Side-chain edits in a minibinder against a cupin domain protein

The target was an (S)-ureidoglycine aminohydrolase cupin domain-containing protein from Actinomycetes: MSDLEPFAPIDALTAALAYDVVPAAQVVDGGPRTGLLELATVAGAEVGIWELTAGTARDIESDEVFVVIDGRGTLTLETDGGEQHIELSPGVVCRLTAGMTTRWVVPDRLRKVYILGAPGDAPS

The starting design was a minibinder of 85 residues: GVYFDVEAISAEELARTLAVLDRQMGDQEFEEFFFDLIRRTREAFIEARAAGDLAMAASLARNERVIAAAFKQMQKHRRERRRQQ

This is the structural model for those sequences.
Amino acid sequence: MSDLEPFAPIDALTAALAYDVVPAAQVVDGGPRTGLLELATVAGAEVGIWELTAGTARDIESDEVFVVIDGRGTLTLETDGGEQHIELSPGVVCRLTAGMTTRWVVPDRLRKVYILGAPGDAPS
Amino acid sequence: GVYFDVEAISAEELARTLAVLDRQMGDQEFEEFFFDLIRRTREAFIEARAAGDLAMAASLARNERVIAAAFKQMQKHRRERRRQQ
């Protein structure tokens, strides 16, 4: 597990990630892999870089804000009335809440910086 | 099989039971179980809210958060075990 040193920046677009196969129960299509690099905890929130390679995977989300930094895809949220979709591309910011069930559709790869935290209280 | 009545179980009992199951189930079986459990819990929450049953909706919201946290912990524990190989 790497720790981001203060005042020693990294390039999030090119940073090397630790890859793992997506468990079969989460795979909807293809053979996607997840890449992960945990960077730091700031005021209780975990910050890191996540990537999904080509394929479609489902997930159970936690409280999170993410920013897409590279690649593209579609994020689908399962709802009581069907499905909702958003398009993902660099610059998209999205908030997810704990318990959302999602599907990530990624044609090539999708890389995001994520912030995972406790319920919405601002640090003081 | 292990089955929960999502409307009857307390968040505390749910958290304790999920921690035990994480150690007993294989990856695919456990993840399929979590996807079913979270789906049933969210469906019940939506129904309770629509019915105006505020106490039940609050209980189900707490359970939903417990399920999501446990799923995240399972993923983290399995990643850590892999790194220790």

The site combined a strand of the target bearing Arg58, Asp59 and Ile60, a short helix from Ala24 to Gln26, and loops carrying Asp63, Asp80 and Ala98. The binder met it with its second and third helices. Binder Phe35, Ile38 and Phe71 gathered around target Ile60, while binder Arg65 formed a salt bridge with target Asp63. All structures and binding effects described here were computed, not measured. Each mutant was made from, and compared with, the best design so far, called the incumbent.

With Phe45→Arg engineered into helix 2, the binder was predicted to be a tighter partner for the target. The phenylalanine had made no lasting contact, whereas the arginine formed a salt bridge with target Asp80. A long, positive side chain suited this acidic loop residue, and the pairing apparently outweighed a lost contact between binder Glu64 and target Gly99. The mutant became the incumbent.

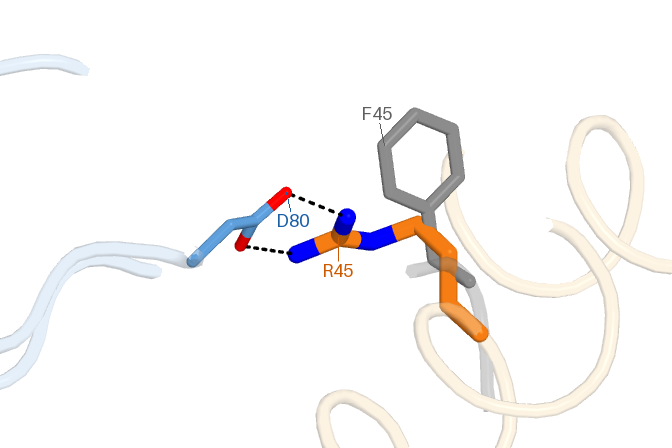
Phe45→Arg beside target Asp80, with the old side chain in gray, the new one in orange and the target in blue. Here and below, any dashes link polar atoms that lie close in one sampled model; the text goes by what most predictions agree on, which may be fewer bonds.

Following Arg83→Val in helix 3, the modelled complex was about equally stable. The arginine had only grazed target Ala18, and the valine rested against target Asp20. Binder Arg79 also gained hydrogen bonds to target Thr34 and the backbone of target Ala18, but these brought no evident benefit, and the edit was not kept.

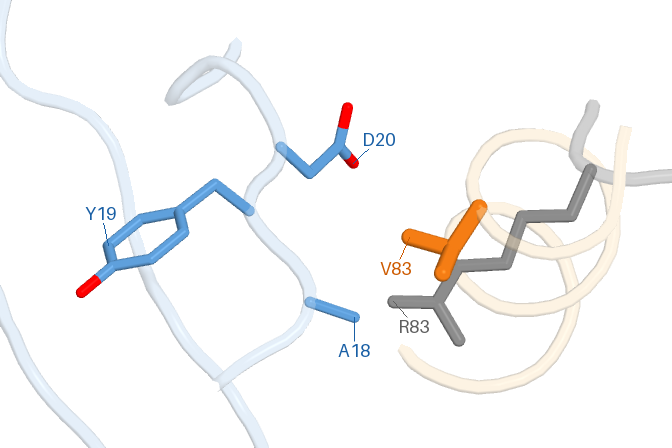
Arg83→Val with target Ala18, Tyr19 and Asp20.

The Ile46→Arg mutant's predicted affinity stayed about level with the incumbent's. This helix 2 position still lay against target Asp80 and now formed a salt bridge with it. Because binder Arg45 already paired with that carboxylate, another positive charge may have had little to add. Ile46 was retained.

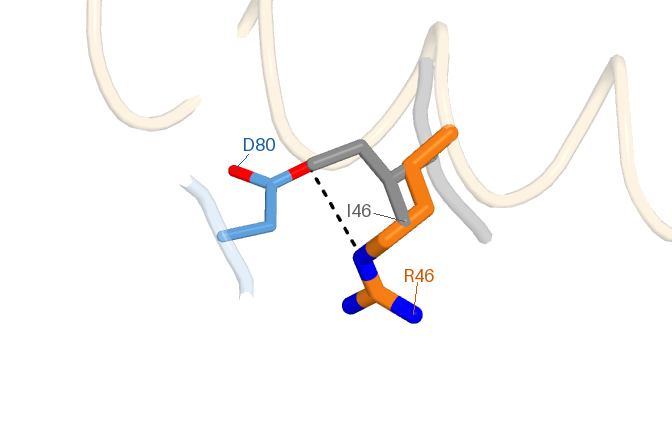
Ile46→Arg beside target Asp80.

When Glu31→Asn in helix 2 and Arg79→Met in helix 3 were introduced together, the target was expected to find the binder an essentially unchanged partner. Glu31 had touched target Pro23, Ala25 and Gln26, of which asparagine kept only Ala25. Arg79 had brushed target Asp20 and Leu36, while methionine settled against target Asp20 and Pro23. Binder Phe35 also lost touch with target Gln26. Gains and losses may have cancelled, and neither edit was carried forward.

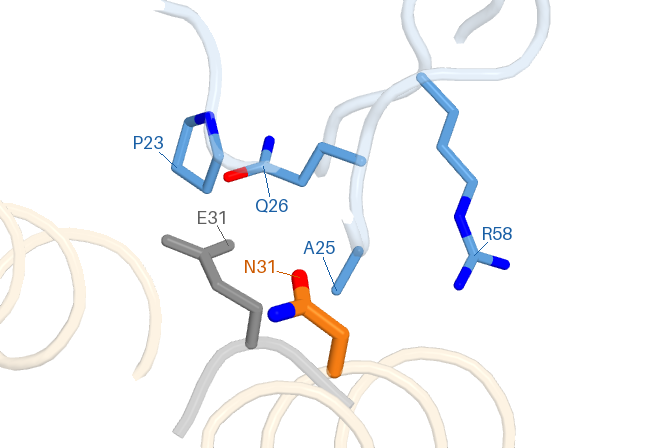
Glu31→Asn with target Pro23, Ala25, Gln26 and Arg58.

After Phe35→Asn in helix 2, the complex was computed to be less stable. The ring had covered target Gln26, Arg58, Asp59 and Ile60, but the small polar amide reached only Ile60. Farther along the helix, binder Arg45 and Ile46 lost target Asp80, and binder Glu43 came close to that like charge. The ring probably helped to seat the whole helix, and it was kept.

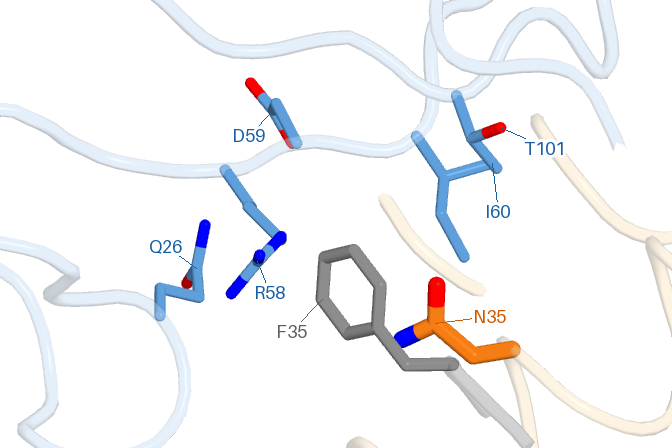
Phe35→Asn with target Gln26, Arg58, Asp59, Ile60 and Thr101.

The Phe71→Ile mutant's predicted affinity sank below that of the incumbent. From helix 3, either side chain touched target Ile60. However, binder Lys72 lost contact with target Glu61, and binder Gln75 lost its hydrogen bond to target Gln26. The smaller, branched side chain may have supported the helix differently from a flat ring. The edit was set aside.

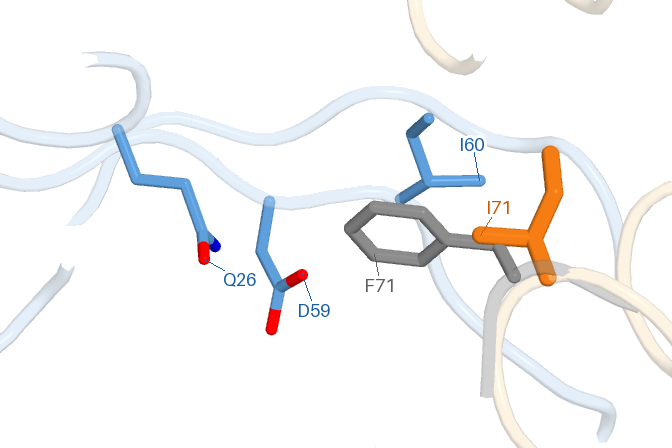
Phe71→Ile with target Gln26, Asp59 and Ile60.

With Phe71→Leu at the same position, the binder was predicted to be a far looser partner. Leucine also reached target Ile60, but binder Glu31 parted from target Pro23 and binder Phe35 from target Gln26. Taken together, the two substitutions suggested that hydrophobicity was insufficient without the ring's size or shape. The contacts did not explain why leucine cost so much more. Phe71 stayed.

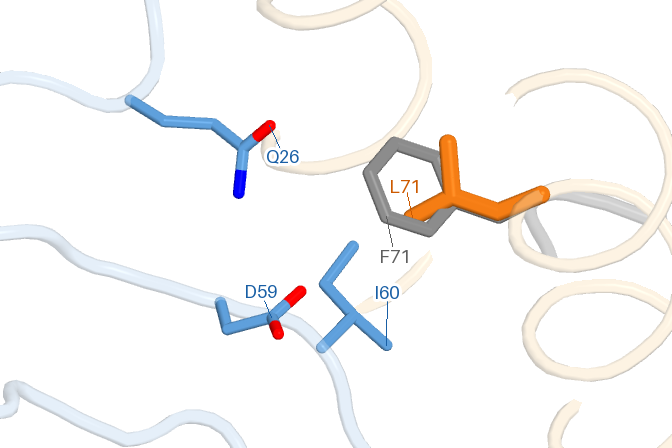
Phe71→Leu with target Gln26, Asp59 and Ile60.

Following Arg42→Tyr in helix 2, the modelled complex was less stable. Arginine had formed a salt bridge with target Glu78 and a hydrogen bond with target Thr101, whereas tyrosine merely skimmed target Thr79 and Asp80. Binder Arg45 and Ile46 lost their hold on target Asp80 as well. A neutral ring seemed a poor substitute for a flexible cation at this acidic patch, and Arg42 remained.

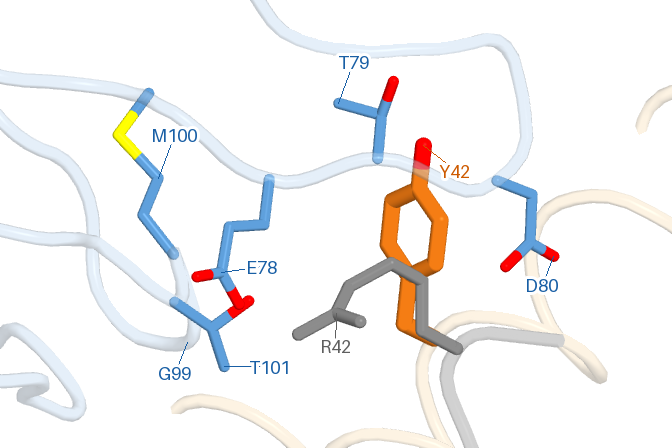
Arg42→Tyr with target Glu78, Thr79, Asp80 and Thr101.

For the mutant combining Ala68→Phe and Arg82→His, both in helix 3, predicted affinity fell far below the incumbent's. Ala68 had sat against target Ala98, and Arg82 had made glancing contact with target Asp20. The mutant could not be placed reliably on the target, so its contacts were unknown. Crowding by a large ring in an alanine's space was a plausible cause, but the histidine could have contributed. Both edits were dropped.

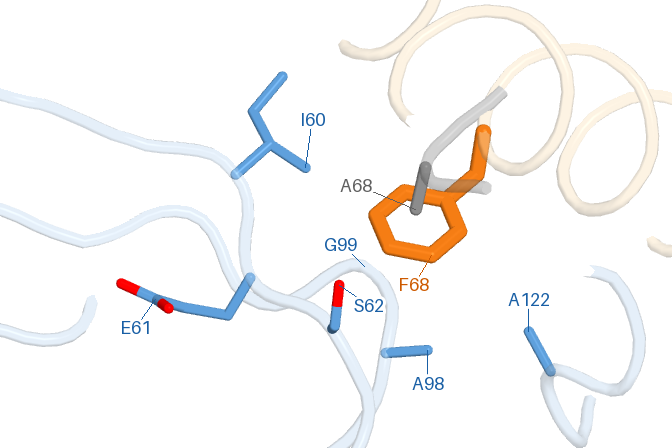
Ala68→Phe with target Ile60, Glu61, Ser62, Ala98 and Gly99.

When Arg45→Glu was engineered into helix 2, the target was expected to find the binder a looser partner. The salt bridge to target Asp80 disappeared, and glutamate found no consistent contact in its place. Arginine had now outperformed both a neutral ring and an acid here, which supported charge pairing as the explanation. The incumbent stood.

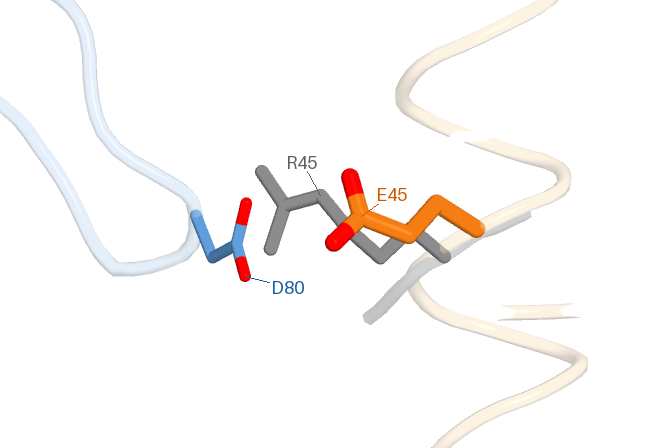
Arg45→Glu beside target Asp80.

Following Phe34→Met in helix 2 and Arg78→Tyr in helix 3, the complex was computed to be more stable. Position 34 only brushed target Ile60 before and after. Arg78 had lacked a regular partner, but tyrosine lay against target Pro23 and hydrogen-bonded to the backbone of target Val21. Binder Phe71 gained contact with target Gln26, and binder Gln75 a hydrogen bond to target Asp59, while binder Lys72 lost one to the backbone of target Ile60. Aromatic rings fit well against proline, which suggested a role for the tyrosine, but neither edit was tested alone. Both passed into the new incumbent.

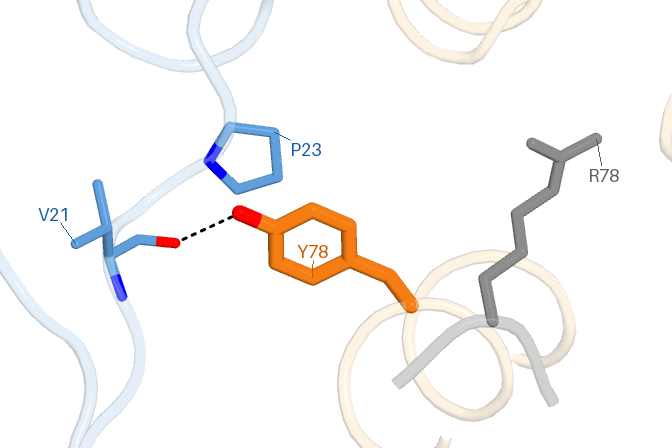
Arg78→Tyr with target Val21 and Pro23.

The Ile38→Gly mutant's predicted affinity dropped below that of this incumbent. Isoleucine had reached from helix 2 to target Ile60 and Gly99, and glycine maintained neither contact. Removing the side chain probably left a gap, and glycine also tends to destabilize helices. A new hydrogen bond from binder Glu31 to target Gln26 did not compensate, so Ile38 was kept.

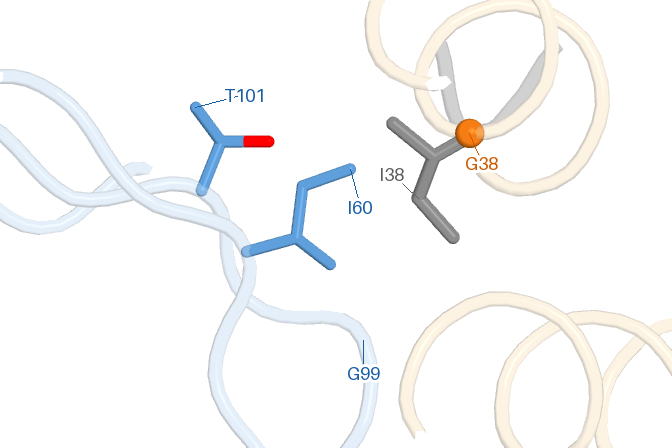
Ile38→Gly with target Ile60, Gly99 and Thr101.

With Phe35→Leu in helix 2, the binder was modelled as a much looser partner. Leucine still touched target Arg58 and Ile60 but gave up the ring's contacts with target Asp59 and Thr101. Binder Arg39 gained a salt bridge to target Glu78, yet binder Arg45 lost its bridge to target Asp80 and binder Tyr78 its hydrogen bond to target Val21. As with asparagine, the effects spread, suggesting that the broad ring anchored the interface. The edit was rejected.

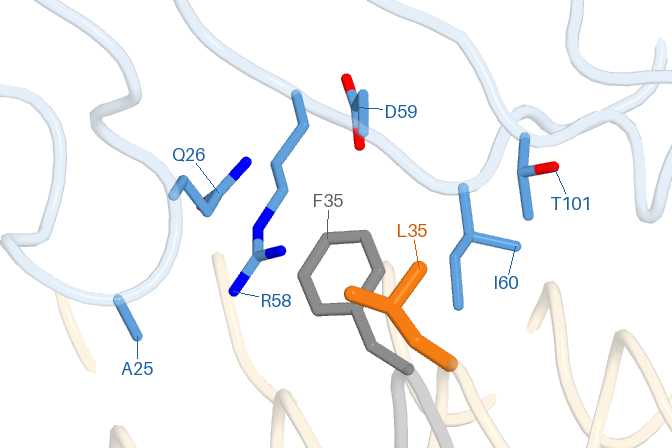
Phe35→Leu with target Arg58, Asp59, Ile60 and Thr101.

After Ala11→His in helix 1, the complex was predicted to be about as stable as before. Neither residue made persistent contact with the target, which probably explained the tolerance. A hydrogen bond appeared between binder Glu31 and target Gln26 without evident advantage, and the incumbent was unchanged.

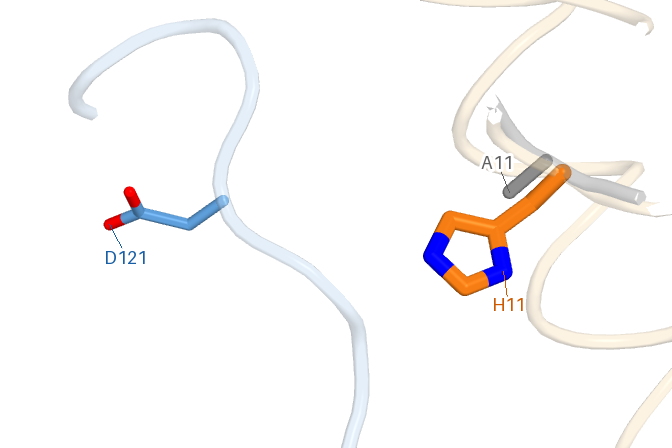
Ala11→His with target Asp121.

The Ala69→Leu mutant's computed affinity remained close to the incumbent's. This helix 3 alanine had scarcely reached target Ser62, whereas leucine met target Pro119. Binder Glu31 gained a hydrogen bond to target Gln26, but binder Tyr78 lost its bond to the backbone of target Val21. There appeared to be room for a larger residue but no net reward, and Ala69 stayed.

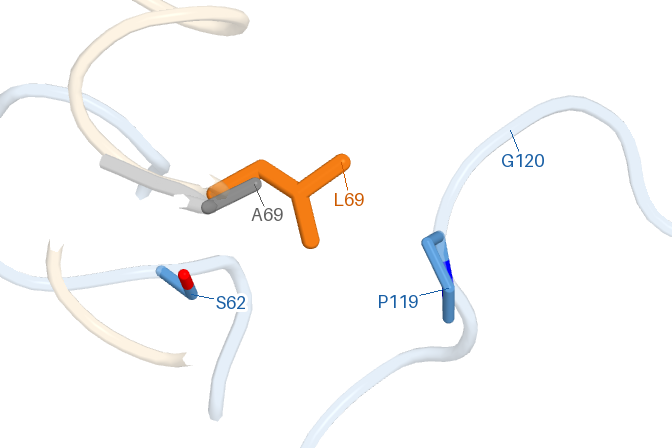
Ala69→Leu with target Ser62, Pro119 and Gly120.

When Glu31→Val was built into helix 2, the target was expected to find the binder a tighter partner. Glutamate had touched target Pro23 and Ala25, and valine touched only Ala25. Nearby, however, binder Gln28 now rested on target Ala24 and hydrogen-bonded to the backbones of target Ala24 and Ala25. A compact nonpolar side chain may have let the binder settle against this short helix. Charge removal alone seemed a weaker explanation, since asparagine had brought no gain, although it had been paired with another edit in an earlier incumbent. Val31 was carried forward.

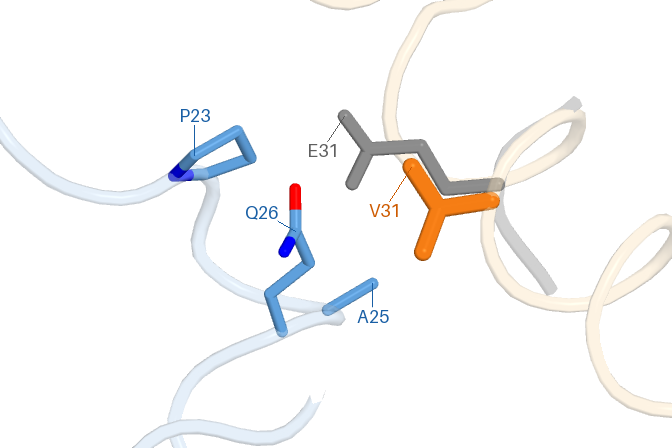
Glu31→Val with target Pro23, Ala25 and Gln26.

Following Glu64→Thr in helix 3, the modelled complex was about equally stable. Threonine sat against target Gly99, which glutamate had only grazed, and binder Lys76 gained a salt bridge to target Glu46. The contacts did not explain the absence of a gain, and the edit was not adopted.

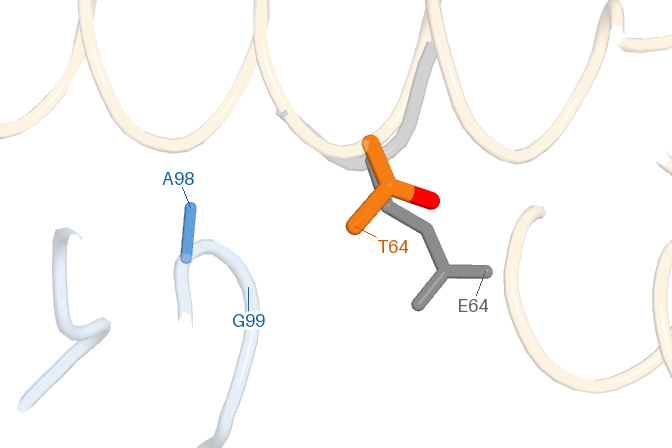
Glu64→Thr with target Ala98 and Gly99.

The best design therefore carried Glu31→Val, Phe34→Met, Phe45→Arg and Arg78→Tyr, and was predicted to bind far better than the start. Its sequence was: GVYFDVEAISAEELARTLAVLDRQMGDQEFVEFMFDLIRRTREARIEARAAGDLAMAASLARNERVIAAAFKQMQKHYRERRRQQ

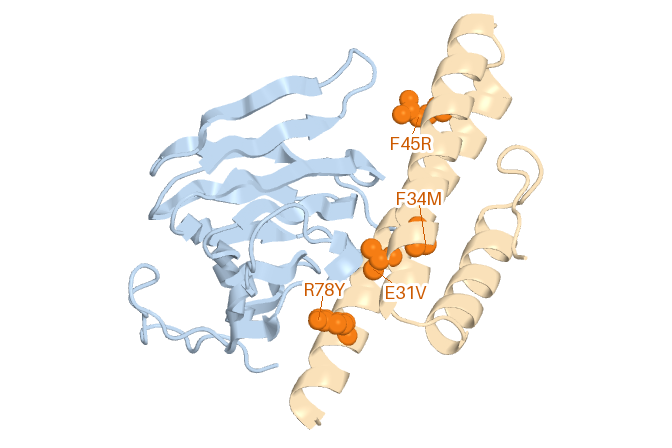
The final complex, with the target in pale blue, the binder in pale orange and the side chains that differ from the start as orange spheres.

The predictions favored a hydrophobic center around target Ile60, built from phenylalanines at binder positions 35 and 71 and isoleucine at 38. Beside it, they favored arginines at 42 and 45 to meet target Glu78 and Asp80. Binder Arg65 and Arg83 also paired with target Asp63 and Asp20 in the final model, although the former was never varied and the latter had tolerated valine. Toward the target's short helix, the preferred binder had a small nonpolar residue at 31 against target Ala25, with Gln28 bonding to the nearby target backbone. It also had tyrosine at 78 against target Pro23, a choice tested only together with Met34.

The predictions disfavored smaller side chains at binder positions 35 and 71, even hydrophobic ones, as well as glycine at 38 and loss of positive charge at 42 or 45. They also weighed strongly against a bulky ring at 68 combined with histidine at 82. Added contacts at 46, 64, 69 and 83 earned little, so the computed preference was above all for an intact aromatic center flanked by positive charges facing the target's acids.